Mutating a nanobody against a GntR family regulator

The starting design was a nanobody that sat against a GntR family transcriptional regulator from Micrococcales, holding it through CDR1 and CDR3. All structures and binding effects here are computed estimates, and none was measured.

Target sequence: MSTQISVDLEAATAPYEQIRSQIAALINLGELAPGNRLPTVRALATDLGVAAGTVARAYKELEAEGLISSRRRAGTVVSERPGSADT

Starting nanobody: QVQLVESGGGLVQAEGSLRLSCLVSGDAARYNNMGWYRQAPGKQREFVARILPGGTTYYADSVRGRFTISKDNSKKTLYLQMGSLQPEDTAVYYCRLDSLLSYWGQGTQVTVSS

A model of the two together, with the target as the first chain:
């Protein structure tokens, strides 16, 4: 199963929010499974044609929502318990 | 960035066996879905097999029972063991890794002669 997102630099929605919302949707639909590793910030930024800081902000917000987590060995991965309101 | 390098293709007789390898940069094979696809001359690239990080496997109907996908995370290698090969299995075989981005290898030619 293939996973894709895109950014429209001319849209009213900020690029980081476009990235955040699309990744969140893929996680919630099960297209990105718990334990799956996301690309590095640099790799995704290069592919989308945006600044690395834009992707980093999206990842930080997804982590704050509990949808992804940083792990020493694994990098950034989809959380095992997505969507938890409180931890 | 993920790099994938296939090897192990070649010419083999019908009913023969062949083992394809895909060297995966870093530890990406441990954490992402991986798979094999193939493209025969004049046809679209088609799914062959997939393995999830947890080890669950999926196969196209045309290869089920004859092909086995596996991986060795310590060697950073994805495998496709192909048995009972037939001329219709002739194709370029591609290694694929699925993350938020999809990564492809360069492909390795498999030719099955009668």
């Amino acid at each position: 199963m293939s996973t894709q997102i895109s950014v429209d630099l001319e849209a009213a929605t900020a690029p980081y929010e476009q990235i955040r919302s699309q990744i969140a949707a893929l996680i919630n639909l099960g297209e990105l499974a718990p334990g799956n590793r996301l690309p590095t910030v640099r790799a995704l930024a290069t592919d989308l044609g945006v600044a690395a800081g834009t992707v980093a902000r999206a990842y930080k917000e997804l982590e704050a929502e509990g949808l992804i987590s940083s792990r020493r060995r694994a990098g950034t991965v989809v959380s095992e318990r997505p969507g938890s309101a409180d931890t | 960035q993920v790099q994938l390098v296939e090897s192990g293709g070649g010419l083999v007789q019908a009913e023969g066996s062949l083992r394809l390898s895909c060297l995966v940069s870093g530890d990406a094979a441990r954490y992402n879905n991986m798979g094999w696809y193939r493209q025969a001359p004049g046809k679209q690239r088609e799914f062959v097999a997939r393995i999830l990080p947890g080890g669950t496997t999926y196969y196209a109907d045309s290869v089920r029972g004859r092909f086995t996908i596996s991986k060795d995370n310590s060697k950073k290698t994805l495998y496709l063991q192909m048995g009972s090969l037939q001329p219709e299995d002739t194709a370029v075989y591609y290694c694929r890794l699925d993350s938020l981005l999809s990564y492809w290898g360069q492909g390795t030619q498999v030719t099955v002669s009668s």

Numbering runs sequentially along each chain, without an antibody scheme. In CDR1, Asp27 formed a salt bridge with target Arg37, while Tyr31 hydrogen-bonded to that arginine backbone to backbone and lay against it and target Ala74. Binder Asn32 and Ser99 also bonded to the arginine's backbone. In CDR3, Leu100 rested on target Ile5, Ile23, Pro39 and Leu44, and Leu101 on target Pro39, Leu44 and Asp47.

1. The first round combined Tyr31Asn, at the ring covering target Arg37 and Ala74, with Arg96Leu, where there was no steady contact. Following these mutations, the nanobody was predicted to bind more weakly. No reliable pose emerged, possibly because asparagine offers much less packing surface than tyrosine.

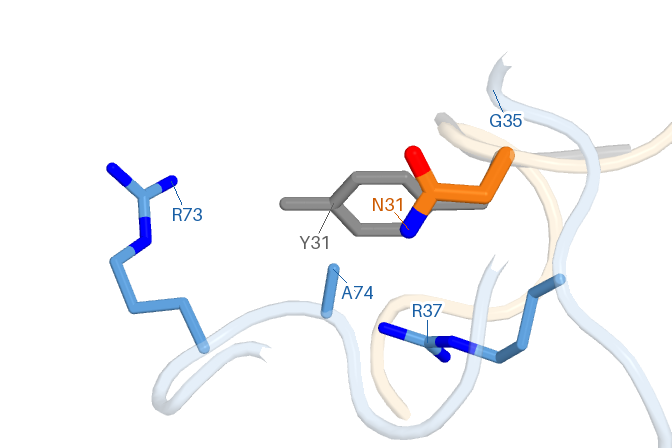
Tyr31Asn overlaid on the earlier pose near target Arg37 and Ala74, with the old side chain gray, the new orange and target residues blue. Each close-up shows one of several predicted models, with close polar atoms joined by dashes; only those that persist from model to model count as bonds in the text.

2. Asn32Glu replaced a hydrogen-bond partner of target Arg37's backbone, and Asn33His a residue brushing target Asn36. Provided both were present, the predicted hold loosened. The placement was uncertain, though larger side chains may fit poorly against this target loop.

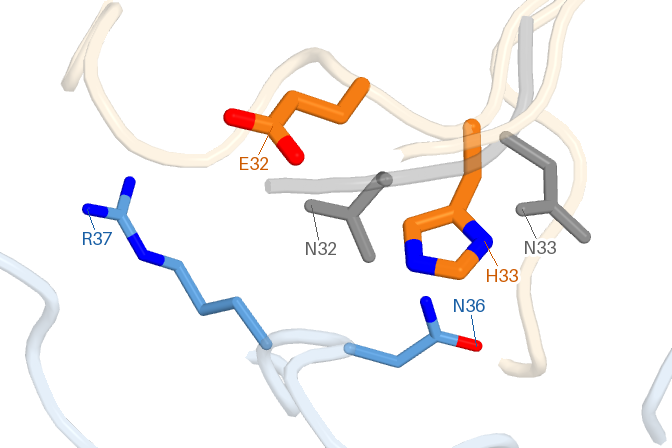
Asn32Glu and Asn33His overlaid on the earlier pose, with target Asn36 and Arg37.

3. Ala28Trp altered a residue grazing target Arg37, and Tyr31Val removed the ring lying on it. Swapping them in gave a weaker predicted binder with no dependable pose. Valine is greasy but short, and perhaps could not span target Arg37 and Ala74.

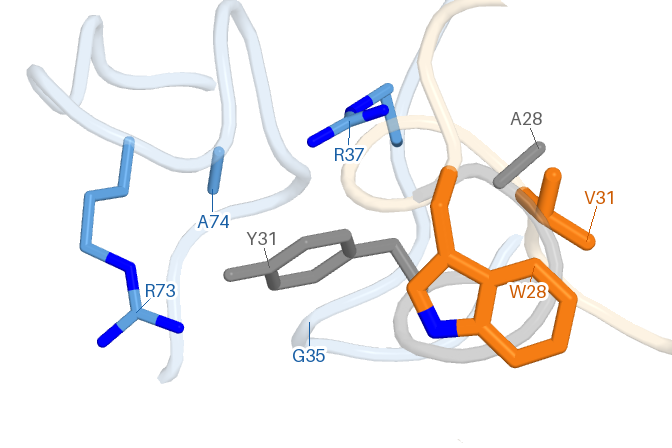
Ala28Trp and Tyr31Val overlaid on the earlier pose, near target Arg37 and Ala74.

4. Leu52Tyr, Tyr58Glu and Asp98Tyr all changed residues without a steady target contact. Following these mutations, modelled binding was weaker. The binder could not be placed confidently, and the old contacts offered no explanation.

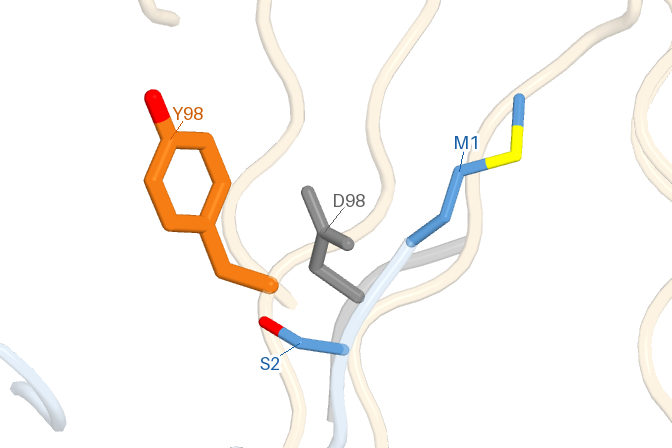
Asp98Tyr with target Met1 and Ser2.

5. Leu52Tyr and Asp98Ser, at positions with no lasting contact, came with Leu101Tyr, whose leucine touched target Pro39, Leu44 and Asp47. With these present, the predicted hold tightened greatly, making this the best design so far. Tyr101 kept those neighbours, reached target Met1 and Thr3, and hydrogen-bonded to target Asp47. Tyr52 met target Ala33, and Ser98 skimmed target Asn36. Elsewhere, Pro53 settled on target Gly35 and Ser99 gained target Gln4 and Asn36, while Asn32 lost its hydrogen bond. A ring tipped with a hydroxyl plausibly suits a greasy patch edged by an acid, but the three mutations were not separated.

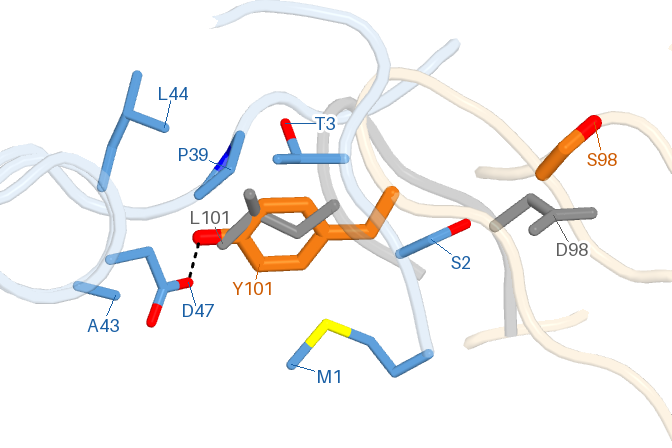
Leu101Tyr and Asp98Ser with target Met1, Thr3, Pro39, Leu44 and Asp47.

6. Asn32Gly changed a residue now just brushing target Asn36. Leu100Pro replaced one that bonded to target Gln4 backbone to backbone and nestled among target Ile5, Ile23, Leu32, Pro39 and Leu44. Swapping them in left a much weaker predicted binder, without a trustworthy pose. Proline lacks both a backbone NH and leucine's reach, so it probably disrupted pairing and packing together.

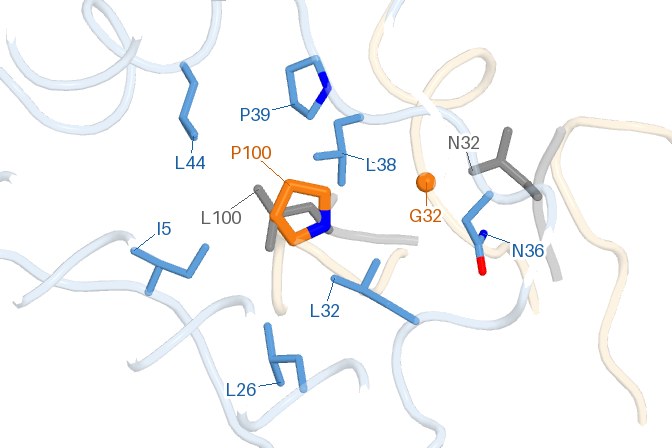
Leu100Pro and Asn32Gly with target Ile5, Leu32, Asn36, Pro39 and Leu44.

7. Asn32Asp, beside target Asn36, accompanied Ser102Tyr, whose backbone paired with target Ser2. Following these mutations, expected binding was weaker. Tyr102 kept the pairing and leaned on target Ser2 and Gln4, and Asp32 still grazed target Asn36. Tyr31 traded its bond to target Arg37 for one to target Asn36, Ser99 lost its Arg37 bond, and Leu100 left target Leu32. Those losses may have outweighed the added packing.

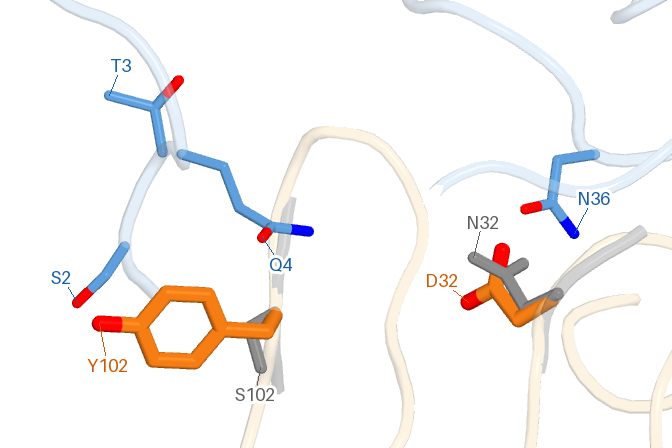
Ser102Tyr and Asn32Asp with target Ser2, Gln4 and Asn36.

8. Tyr31Arg replaced the ring on target Arg37 and Ala74, and Ser102Lys the serine paired with target Ser2. With both present, the modelled hold loosened sharply and no clear pose remained. Repulsion between the new arginine and target Arg37 may have compounded the loss of the ring.

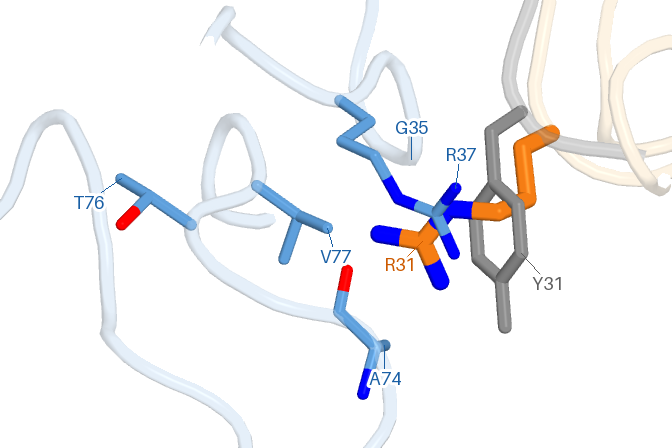
Tyr31Arg overlaid on the earlier pose, near target Arg37 and Ala74.

9. Tyr58His, which had no steady contact, came with Ser102Ile, at the backbone link to target Ser2. Swapping them in produced a stronger predicted binder, now the best design so far. Ile102 preserved the link and packed against target Gln4, while His58 stayed uninvolved and Leu100 slipped off target Leu32. Isoleucine favors extended backbones and may have steadied the pairing, although His58 could have helped indirectly.

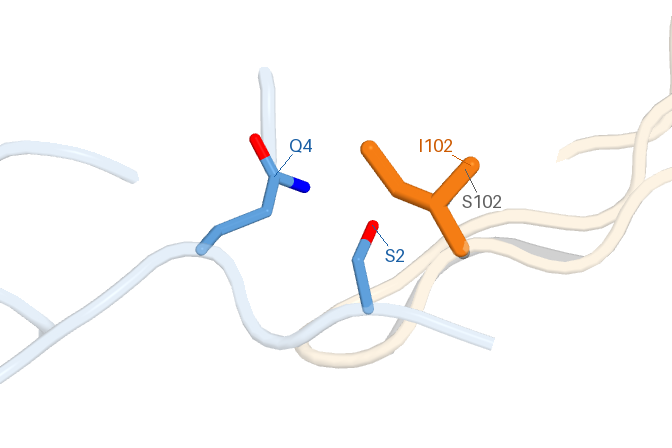
Ser102Ile with target Ser2 and Gln4.

10. Tyr31Asp removed the ring on target Arg37 and Ala74, and Tyr101Arg the ring that covered target Met1, Thr3, Pro39 and Leu44 and bonded to Asp47. Following these mutations, predicted binding was far weaker, with no reliable pose. Each new charge complemented a nearby target charge, but that apparently could not replace the aromatic packing.

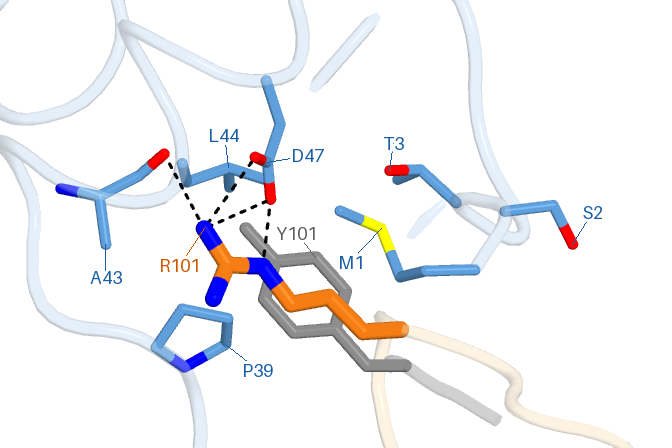
Tyr101Arg with target Thr3, Pro39, Leu44 and Asp47.

11. Tyr31Trp, over target Arg37 and Ala74, joined Asn33Phe and Ser98Asn. Asn33 had been hydrogen-bonding to target Asn36 and the backbone of target Glu31, and Ser98 skimmed that same asparagine. Provided all three were present, the computed hold loosened greatly and the placement became uncertain. Phenylalanine's side chain cannot make those bonds, and tryptophan may have been too bulky.

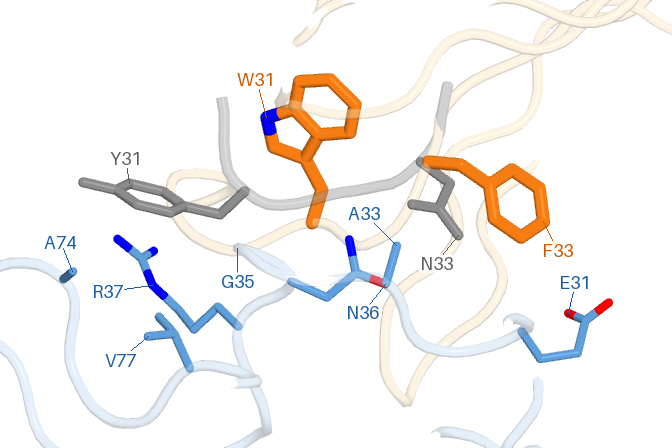
Tyr31Trp and Asn33Phe overlaid on the earlier pose, with target Glu31, Asn36 and Arg37.

12. Tyr31Trp, again at target Arg37 and Ala74, was paired with Pro53His, whose proline rested on target Gly35. Swapping them in gave a far weaker predicted binder that could not be positioned confidently. Both tryptophan variants fared badly, suggesting that aromaticity alone was insufficient, though neither isolated it.

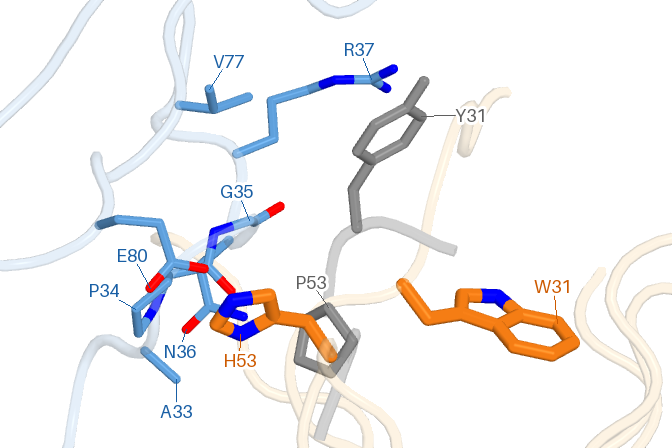
Tyr31Trp and Pro53His overlaid on the earlier pose, near target Gly35 and Arg37.

13. Tyr52Leu and Pro53Ala changed the CDR2 residues lying on target Ala33 and Gly35, respectively. Following these mutations, modelled binding was much weaker. Leu52 still touched target Ala33, but Ala53 left target Gly35 and only grazed Asn36. Less covering surface and a floppier loop were plausible causes.

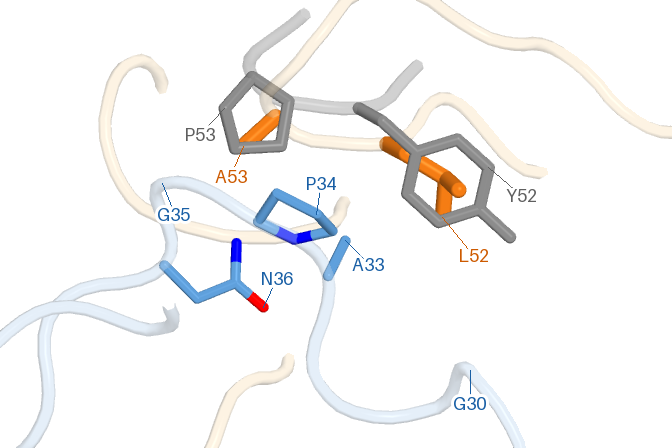
Tyr52Leu and Pro53Ala with target Ala33, Gly35 and Asn36.

14. Ala28Asp and Ala29Ile replaced CDR1 residues that had no steady contact at this point. With both present, the predicted hold tightened, and this became the best design so far. Asp28 lightly touched target Arg37, while Ile29 made no lasting contact. Extra negative charge near the arginine may have helped, but the contacts explained little.

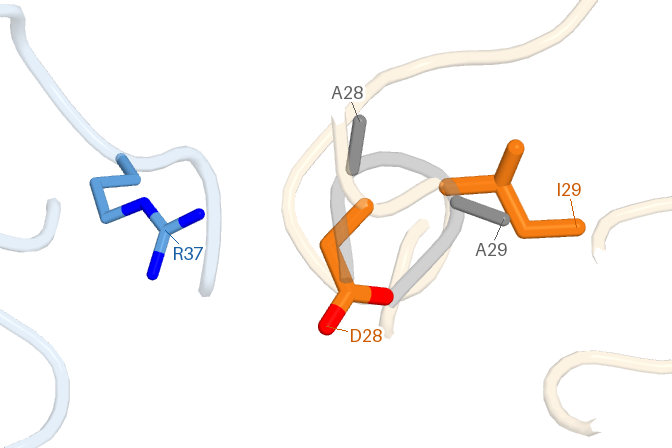
Ala28Asp and Ala29Ile with target Arg37.

15. Asp28Glu lengthened the acid near target Arg37. Ser99Arg replaced a serine that lay against target Asn36 and bonded to target Gln4 and Arg37. Swapping them in yielded a much weaker predicted binder. Both positions kept their contacts and Tyr101 added packing on target Asp47, but Leu100 lost target Ile23. The bulky, positive arginine may have nudged CDR3 out of its seat.

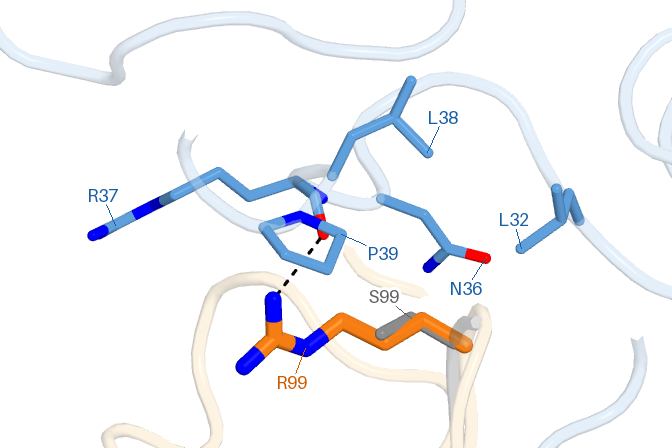
Ser99Arg with target Asn36, Arg37 and Pro39.

16. Tyr52Ile altered the contact with target Ala33, Ser99Asn the links to target Gln4, Asn36 and Arg37, and Leu100Pro the residue paired with target Gln4 and seated in the hydrophobic patch. Following these mutations, expected binding was far weaker, without a dependable pose. As in round 6, proline was a likely but unisolated cause.

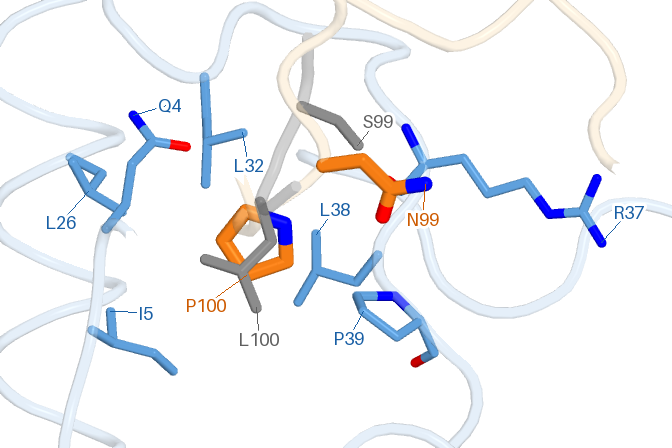
Leu100Pro and Ser99Asn with target Gln4, Ile5, Arg37 and Pro39.

17. Pro53Ala, on target Gly35, accompanied Tyr101Ser, whose tyrosine covered target Thr3, Pro39 and Leu44 and bonded to Asp47. Provided both were present, the predicted hold loosened sharply. Ala53 retained its contact, but Ser101 touched only target Met1. Serine's hydroxyl presumably fell short without a ring to carry it, though Pro53Ala also featured in the large drop of round 13.

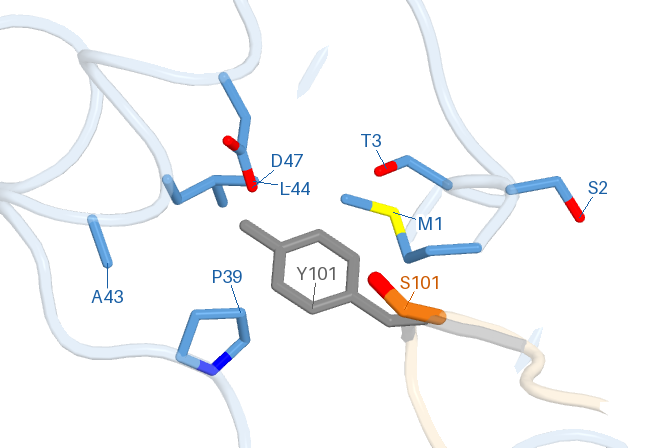
Tyr101Ser with target Met1, Pro39, Leu44 and Asp47.

The best design overall came from round 14 and carried Ala28Asp, Ala29Ile, Leu52Tyr, Tyr58His, Asp98Ser, Leu101Tyr and Ser102Ile. It was predicted to bind far more strongly than the start, with a confidently modelled interface.

Final nanobody: QVQLVESGGGLVQAEGSLRLSCLVSGDDIRYNNMGWYRQAPGKQREFVARIYPGGTTHYADSVRGRFTISKDNSKKTLYLQMGSLQPEDTAVYYCRLSSLYIYWGQGTQVTVSS

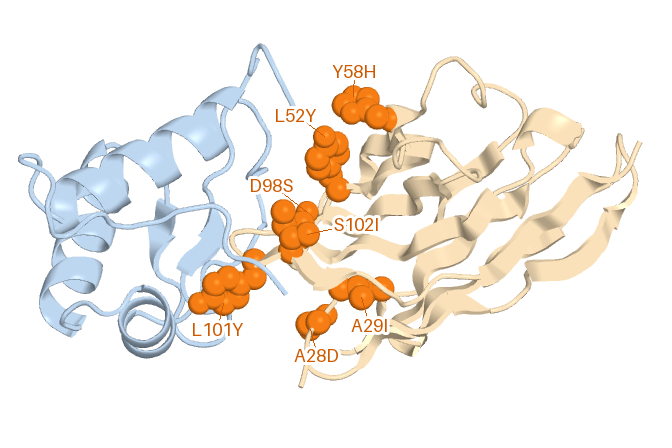
The final complex, with the target pale blue, the binder pale orange and side chains differing from the start as orange spheres.

Since mutations always came in groups, preferences at single positions remain inferences. The predictions favor a CDR3 that pairs its backbone with target Ser2 and Gln4, using a small serine at 99, leucine at 100 for target Ile5, Ile23, Pro39 and Leu44, tyrosine at 101 to pack and reach target Asp47, and isoleucine at 102. Around target Arg37 they favor aspartates at 27 and 28 and tyrosine at 31. Binder Asn33 supplies hydrogen bonds to target Glu31 and Asn36, Arg96 forms a salt bridge with that glutamate, and Tyr52 and Pro53 cover target Ala33 and Gly35. The predictions argue against replacing Tyr31 or Pro53, putting proline at 100, enlarging Ser99, or trading Tyr101 for a small or charged residue.